Interviewer: How does a small binder grip a site where short helical side chains and methionines lie beside aromatic loop residues? The target is an isochorismatase-like domain-containing protein from Actinomycetes.

Its sequence is: MAVQATLLDPTGMEEQETNSTLSPRPVSLKGLTIGLLDNTKPNATMLLDEIAKQLQQHHGAGEARLYTKDYFGTPVKQPLLEQIVAECDVVITAVGDCGSCSAATVADGILFERAGMPTVSITSDSFLMSGQAMATVQGFPGFDFYAVQHPMASLSADEVRERALTALPEVLRILGVEG

The starting minibinder is: GLPDYDKFTNETLVGYSMAILTDDADTIDDKEFHRLFDKLDNADLDDWFDVARELIRYYMENLQ

Folding the sequences together gives this model.
């Protein structure tokens, strides 16, 4: 199967050898530009904005820049990936709140990490298995990403803010900036 | 023969559906494929893997 053969290619990115390693993590977020990759799922923008505000207010992060995918269900296209890598220091990509978009959000994180960009992928916990499956398909089993409590789409603004605050310690841990 | 779609693992379902969506979905002009694509976009956790299997089967048998 041509389609399966491409997806089963063990790019040499297995945990014990190569691209199971993340790009180097920053020492701190102070002054760093945060890329926010929004997949257009309901409340993704608000979740990303609130996380960015917390990083700016409490961790010294610099400018936050919002980028929007043209479709949530497939990985970020090369031109947008290259733009974000050129313009940002770290990326947060959210929210994988369906089977396709959970897989795509994890694939996005892996693509950014392989491009040298520290990244946090955020899925909902209902679709954790889809994200884990995509990490395995991409040759990065055990890829570290955050699963926010489902549901996301029906939340009020206050509830989205609470989800962002709950995510923040894990965002920091995945970016490697908390001791 | 055809693959045994009922034995596809979750990894295989995710991998094949993602490849189809990435490589071919924009160029496919087929009503049943578009119906299945929309169904996949709207599927919840209970249904998603079954819909992915259905989309992959249809694609492999009719559009390859």
């Amino acid at each position: 199967m041509a389609v399966q053969a491409t997806l089963l290619d063990p790019t040499g990115m297995e945990e014990q050898e190569t691209n199971s390693t993340l790009s180097p993590r920053p020492v701190s977020l102070k002054g760093l530009t945060i890329g926010l990759l929004d997949n257009t799922k309901p409340n993704a923008t608000m979740l990303l904005d609130e996380i960015a505000k917390q990083l700016q207010q409490h961790h010294g992060a610099g400018e936050a820049r919002l980028y929007t995918k043209d479709y949530f269900g497939t990985p970020v296209k090369q031109p947008l990936l290259e733009q974000i890598v050129a313009e940002c220091d770290v990326v947060i990509t959210a929210v994988g709140d369906c089977g396709s978009c959970s897989a795509a959000t994890v694939a996005d994180g892996i693509l950014f990490e392989r491009a040298g960009m520290p990244t946090v992928s955020i899925t909902s916990d209902s679709f954790l298995m889809s994200g884990q499956a995509m990490a395995t398909v991409q040759g990065f089993p055990g890829f570290d990403f955050y699963a926010v409590q489902h549901p996301m789409a029906s939340l009020s603004a206050d509830e989205v803010r609470e989800r962002a605050l709950t995510a923040l310690p894990e965002v920091l841990r995945i970016l490697g900036v908390e001791g | 023969g055809l693959p045994d779609y009922d034995k596809f693992t979750n990894e295989t379902l995710v991998g094949y559906s993602m490849a189809i969506l990435t490589d071919d979905a924009d160029t496919i002009d087929d009503k049943e494929f578009h119906r299945l694509f929309d169904k996949l976009d709207n599927a919840d956790l209970d249904d998603w893997f079954d819909v992915a299997r259905e989309l992959i089967r249809y694609y492999m048998e009719n559009l390859q």

Designer: It has to match both the shape and the chemistry of that mixed surface. All structures and binding effects here come from computation, not measurement. Each mutant is compared with the parent sequence, meaning the best design so far.

Interviewer: In binder helix 1, V14 rests against target A133 and M134. What does V14L do?

Designer: It is predicted to diminish binding sharply, and no reliable bound arrangement emerges. Leucine reaches farther than valine and may be harder to fit against this target helix. V14 stays.

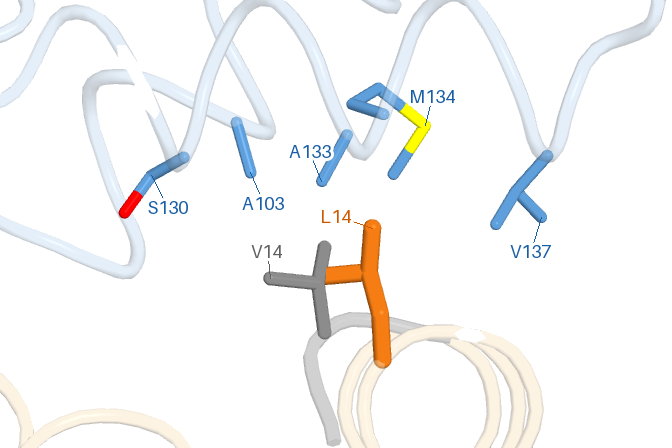
V14L near target A103, S130, A133, M134 and V137, with the old side chain gray, the new one orange and target residues blue. Here and below, any dashes link polar atoms that lie close in one sampled model; some don't hold up in repeat predictions, and the text doesn't count them.

Interviewer: Its neighbor G15 only grazes target V137. What about G15R?

Designer: Predicted affinity decreases greatly, and the binder's placement becomes uncertain. Glycine probably allows a close approach that a long, charged side chain obstructs, so it is kept.

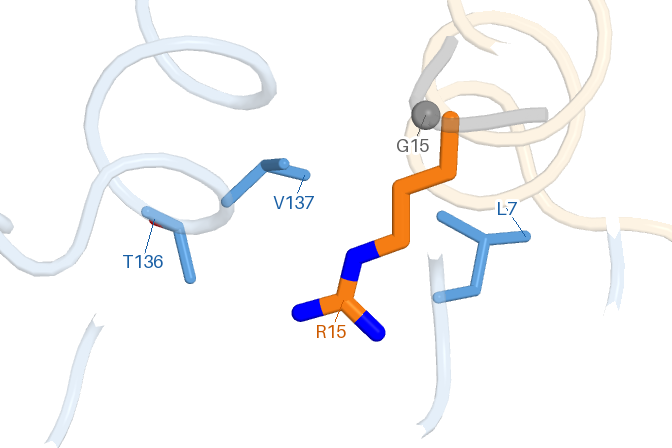
G15R with target L7, T136 and V137.

Interviewer: Binder M18, also in helix 1, lies among target G73, T74, P75, A103, A104 and M134. How does M18L fare?

Designer: A large decrease in affinity is predicted, with no dependable pose. Both residues are hydrophobic, but flexible, unbranched methionine may thread between the target's loop and helices where leucine cannot. M18 remains.

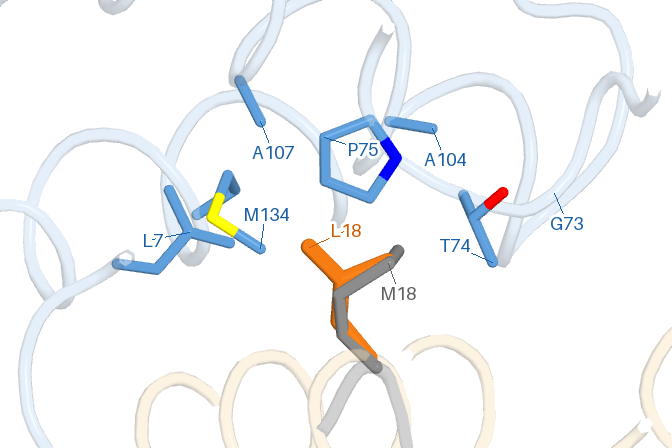
M18L among target residues including G73, T74, P75, A104 and M134.

Interviewer: Farther along that binder helix, A25 has no consistent target contact. What happens with A25R?

Designer: Predicted affinity increases, and R25 enters the parent sequence. The arginine lies against target Y71, while binder A19 loses contact with target V3. Reaching the aromatic ring may help in this particular sequence, although the contact alone does not establish the cause.

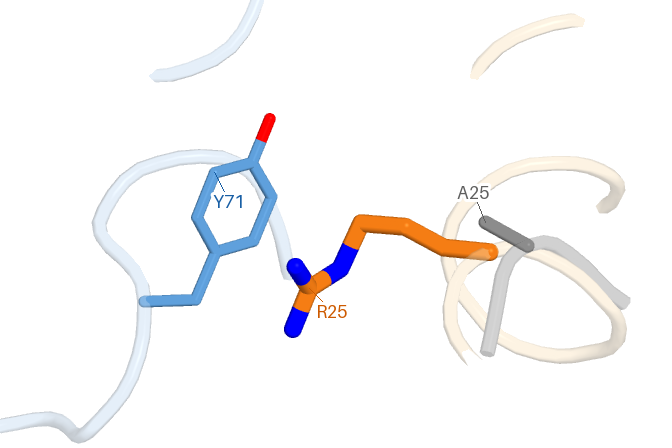
A25R beside target Y71.

Interviewer: And I20Q, where the helix 1 isoleucine just brushes target L7?

Designer: That change is predicted to diminish binding severely, leaving no trustworthy pose. So faint a contact does not explain the loss. Perhaps isoleucine supports the binder's own hydrophobic packing, which polar glutamine would disturb. I20 is retained.

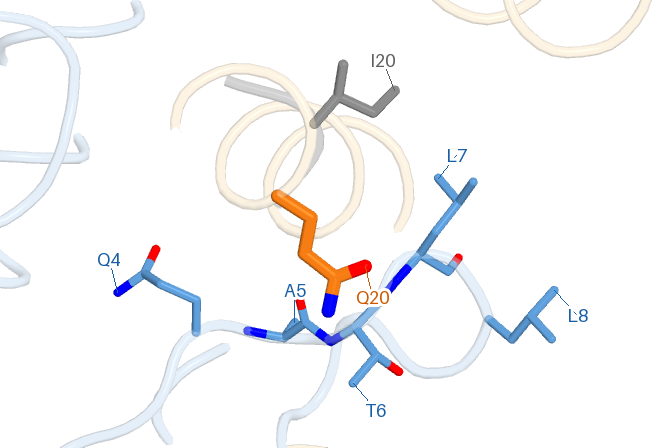
I20Q laid onto the earlier design's pose, with target Q4, A5, T6, L7 and L8.

Interviewer: Binder R25 currently leans on target Y71. What does R25V give?

Designer: Predicted affinity decreases. Valine makes no lasting contact with the target, plausibly because it is too short to reach the ring. The parent sequence keeps arginine.

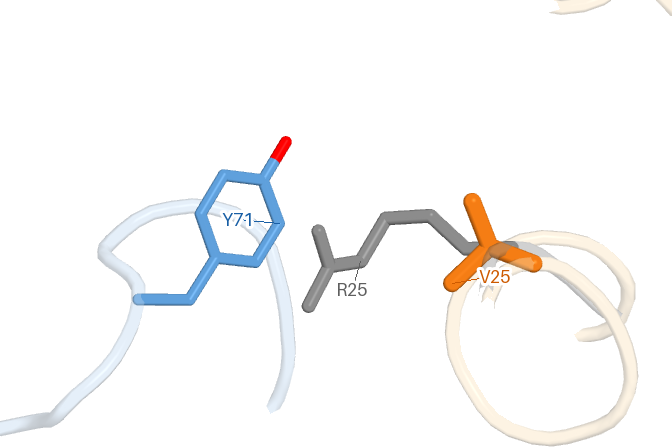
R25V beside target Y71.

Interviewer: In binder helix 3, F49 touches target M129. How about F49H?

Designer: Predicted affinity is essentially unchanged. Histidine has no persistent target contact and binder W48 loses target S100, but binder E11 picks up target V137. These shifts may offset each other, or the M129 contact may matter little. F49 stays.

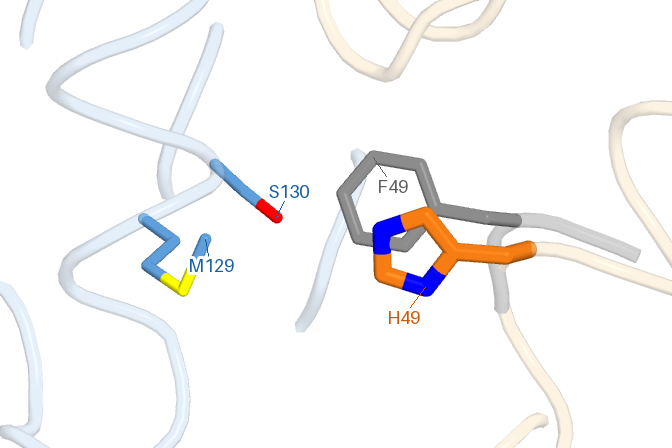
F49H with target M129 and S130.

Interviewer: Next to it, binder W48 sits against target G99 and S100. What follows from W48F?

Designer: It is predicted to boost binding and is carried forward. Phenylalanine keeps both contacts and adds target S130, which binder V14 and F49 now also reach. The smaller ring may let both binder helices settle closer to the target.

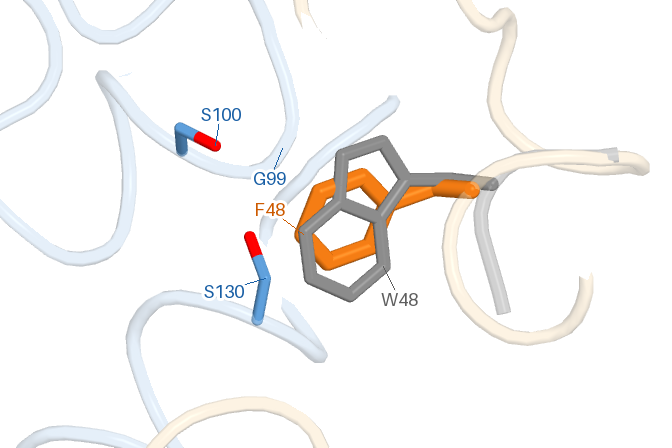
W48F with target G99, S100 and S130.

Interviewer: With F48 in place, binder R25 still contacts target Y71. What does R25I do?

Designer: Predicted affinity decreases steeply, so R25 remains. Isoleucine only skims Y71. Like valine, it branches close to the backbone, which may suit this helical position poorly, but the contacts do not explain the size of the drop.

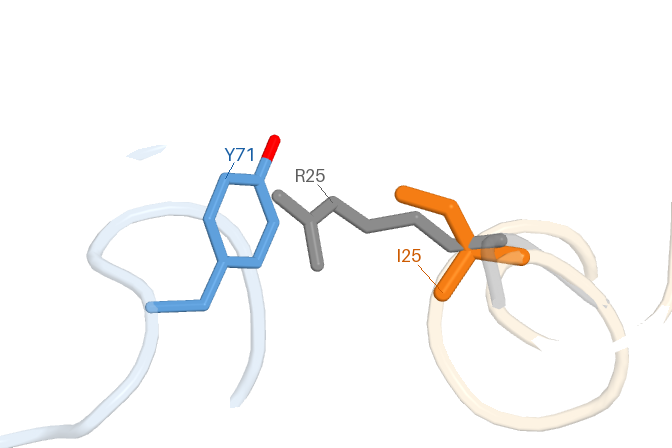
R25I beside target Y71.

Interviewer: Binder E11, in helix 1, meets target A133 and T136. How does E11D compare?

Designer: The mutant is predicted to diminish binding, and E11 is kept. Aspartate has the same charge and touches the same residues, so the contacts offer no explanation. Its lower helix propensity, or a charge held nearer the backbone, could be responsible.

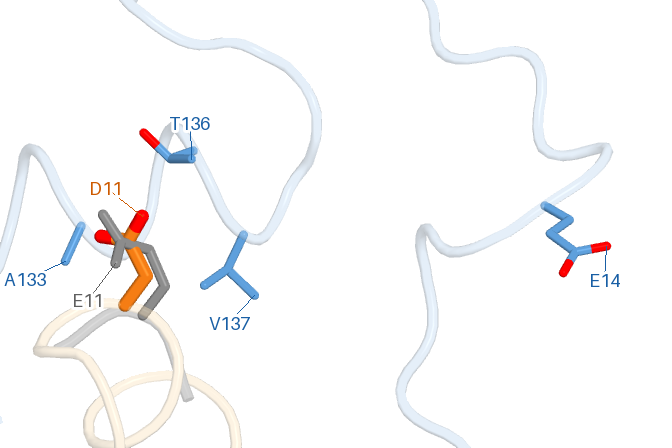
E11D with target E14, A133, T136 and V137.

Interviewer: In binder helix 2, D41 hydrogen-bonds to target Y71 and lies against F72. What about D41K?

Designer: Predicted affinity decreases drastically, and the binder cannot be placed with confidence. Lysine reverses the charge, adds length and cannot accept a hydrogen bond from the tyrosine hydroxyl, any of which might upset this contact. D41 stays.

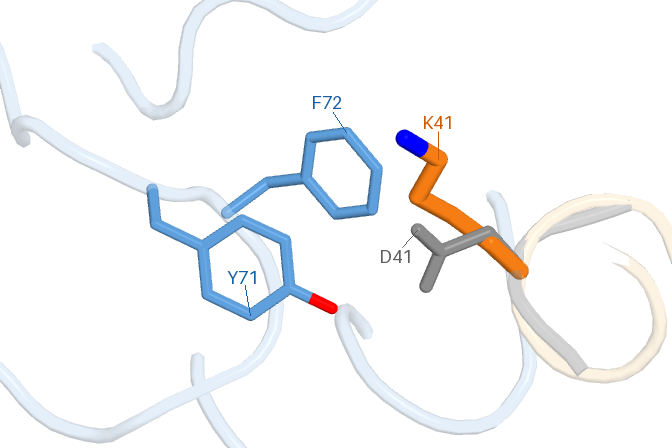
D41K laid onto the earlier design's pose, with target Y71 and F72.

Interviewer: L45, in binder helix 3, touches target S126 in the parent sequence. What is the effect of L45P?

Designer: An increase in affinity is predicted, and P45 joins the parent sequence. Proline contacts both S126 and F127 of the target. It often disrupts helices, but here it directly follows a loop, so its rigid ring may fix the start of the helix while facing the aromatic F127.

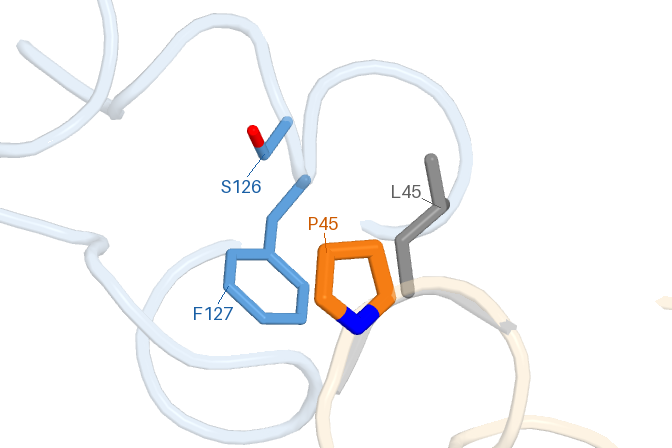
L45P with target S126 and F127.

Interviewer: In this parent sequence, binder R25 again rests on target Y71. What happens with R25A?

Designer: Predicted affinity holds about level. Alanine has no stable target contact, while binder Y16 and A19 gain contacts with target L7, which may compensate. Arginine's earlier advantage over alanine therefore seems to depend on the surrounding sequence. R25 is retained.

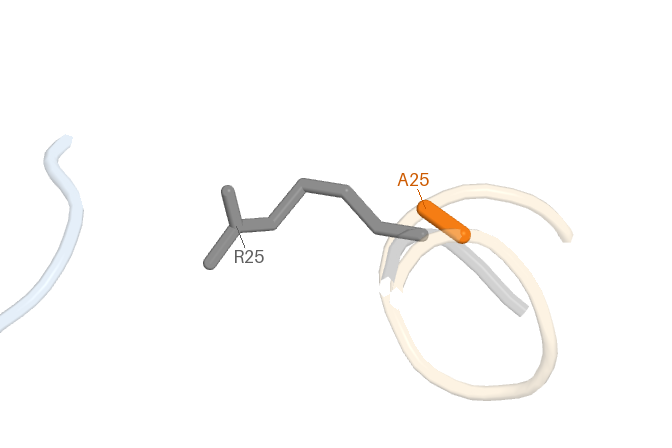
R25A with the old binder laid onto the new pose and no target residue close enough to be drawn.

Interviewer: Binder V14 now touches target S130, A133 and M134. What does V14L do in this setting?

Designer: It is predicted to diminish binding, though less severely than before. Leucine contacts target A103, A133 and M134, and binder E11 gains target V137. However, binder positions 14, 48 and 49 all lose target S130, suggesting that the extra bulk props the surfaces apart. V14 stays.

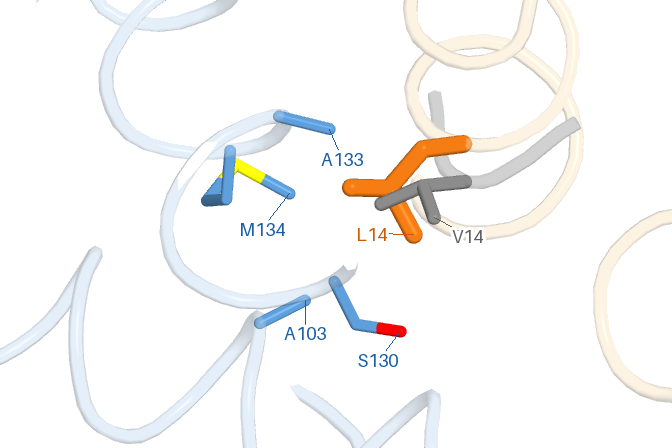
V14L with target A103, S130, A133 and M134.

Interviewer: D44, in a binder loop, makes glancing contact with target F127. How does D44P fare?

Designer: No appreciable change in binding is predicted. Proline touches F127 just as lightly, and binder Y16 gains target L7. This peripheral position seems to tolerate either residue, and D44 is kept.

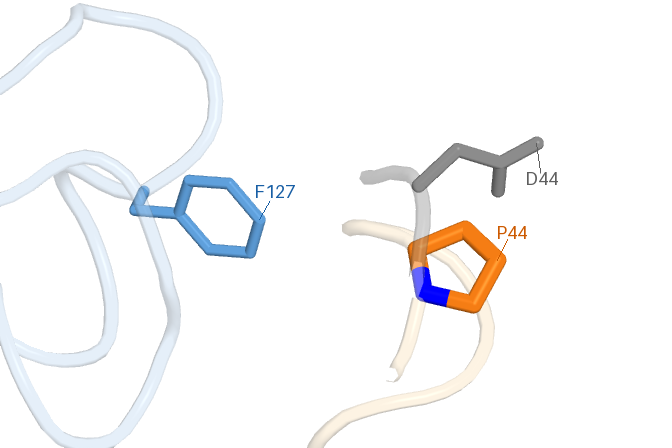
D44P beside target F127.

Interviewer: Binder E11 still meets target A133 and T136. What does E11T give?

Designer: Predicted affinity stays much the same, and E11 remains. Threonine keeps target T136 but loses A133. A negative charge appears unnecessary here. Since threonine is also short and a modest helix former, aspartate's problem may be where it places its charge.

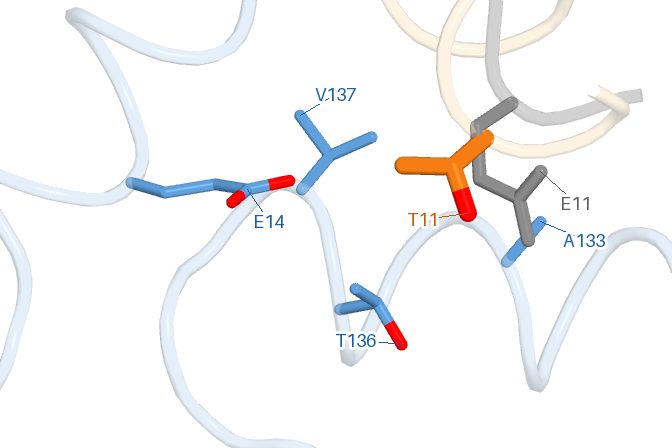
E11T with target E14, A133, T136 and V137.

Interviewer: Which design comes out best overall?

Designer: The one carrying A25R+L45P+W48F. Together these changes are predicted to boost binding greatly over the start, and the interface is modelled with confidence.

Its sequence is: GLPDYDKFTNETLVGYSMAILTDDRDTIDDKEFHRLFDKLDNADPDDFFDVARELIRYYMENLQ

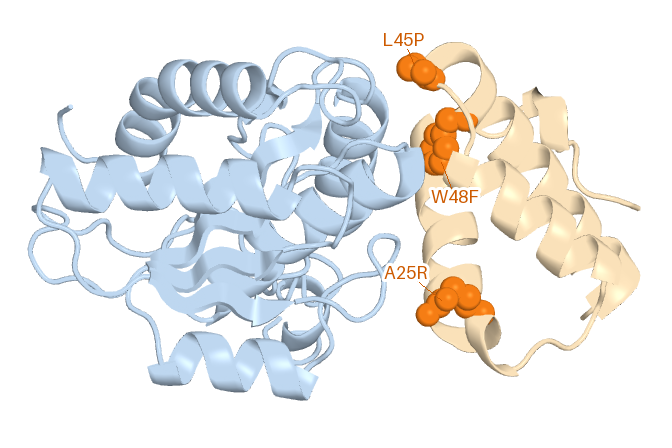
The whole final complex, with the target pale blue, the binder pale orange and the side chains changed by A25R+L45P+W48F as orange spheres.

Interviewer: So what does this target want from a binder?

Designer: The predictions favor closely fitted hydrophobic side chains. On binder helix 1, that means valine at 14 against target S130, A133 and M134, glycine rather than arginine at 15, and methionine at 18 between the target's loop and helices. On helix 3, they favor proline at 45 beside target S126 and F127, and phenylalanine over tryptophan at 48. On helix 2, aspartate at 41 supplies a hydrogen bond to target Y71, which binder F37 and R25 also touch.

There is more freedom elsewhere in the binder: threonine at 11, proline at 44 and histidine at 49 are each roughly neutral, as is alanine at 25 once P45 and F48 are present. The predictions argue against leucine at 14 or 18, aspartate at 11, glutamine at 20, valine or isoleucine at 25, and lysine at 41.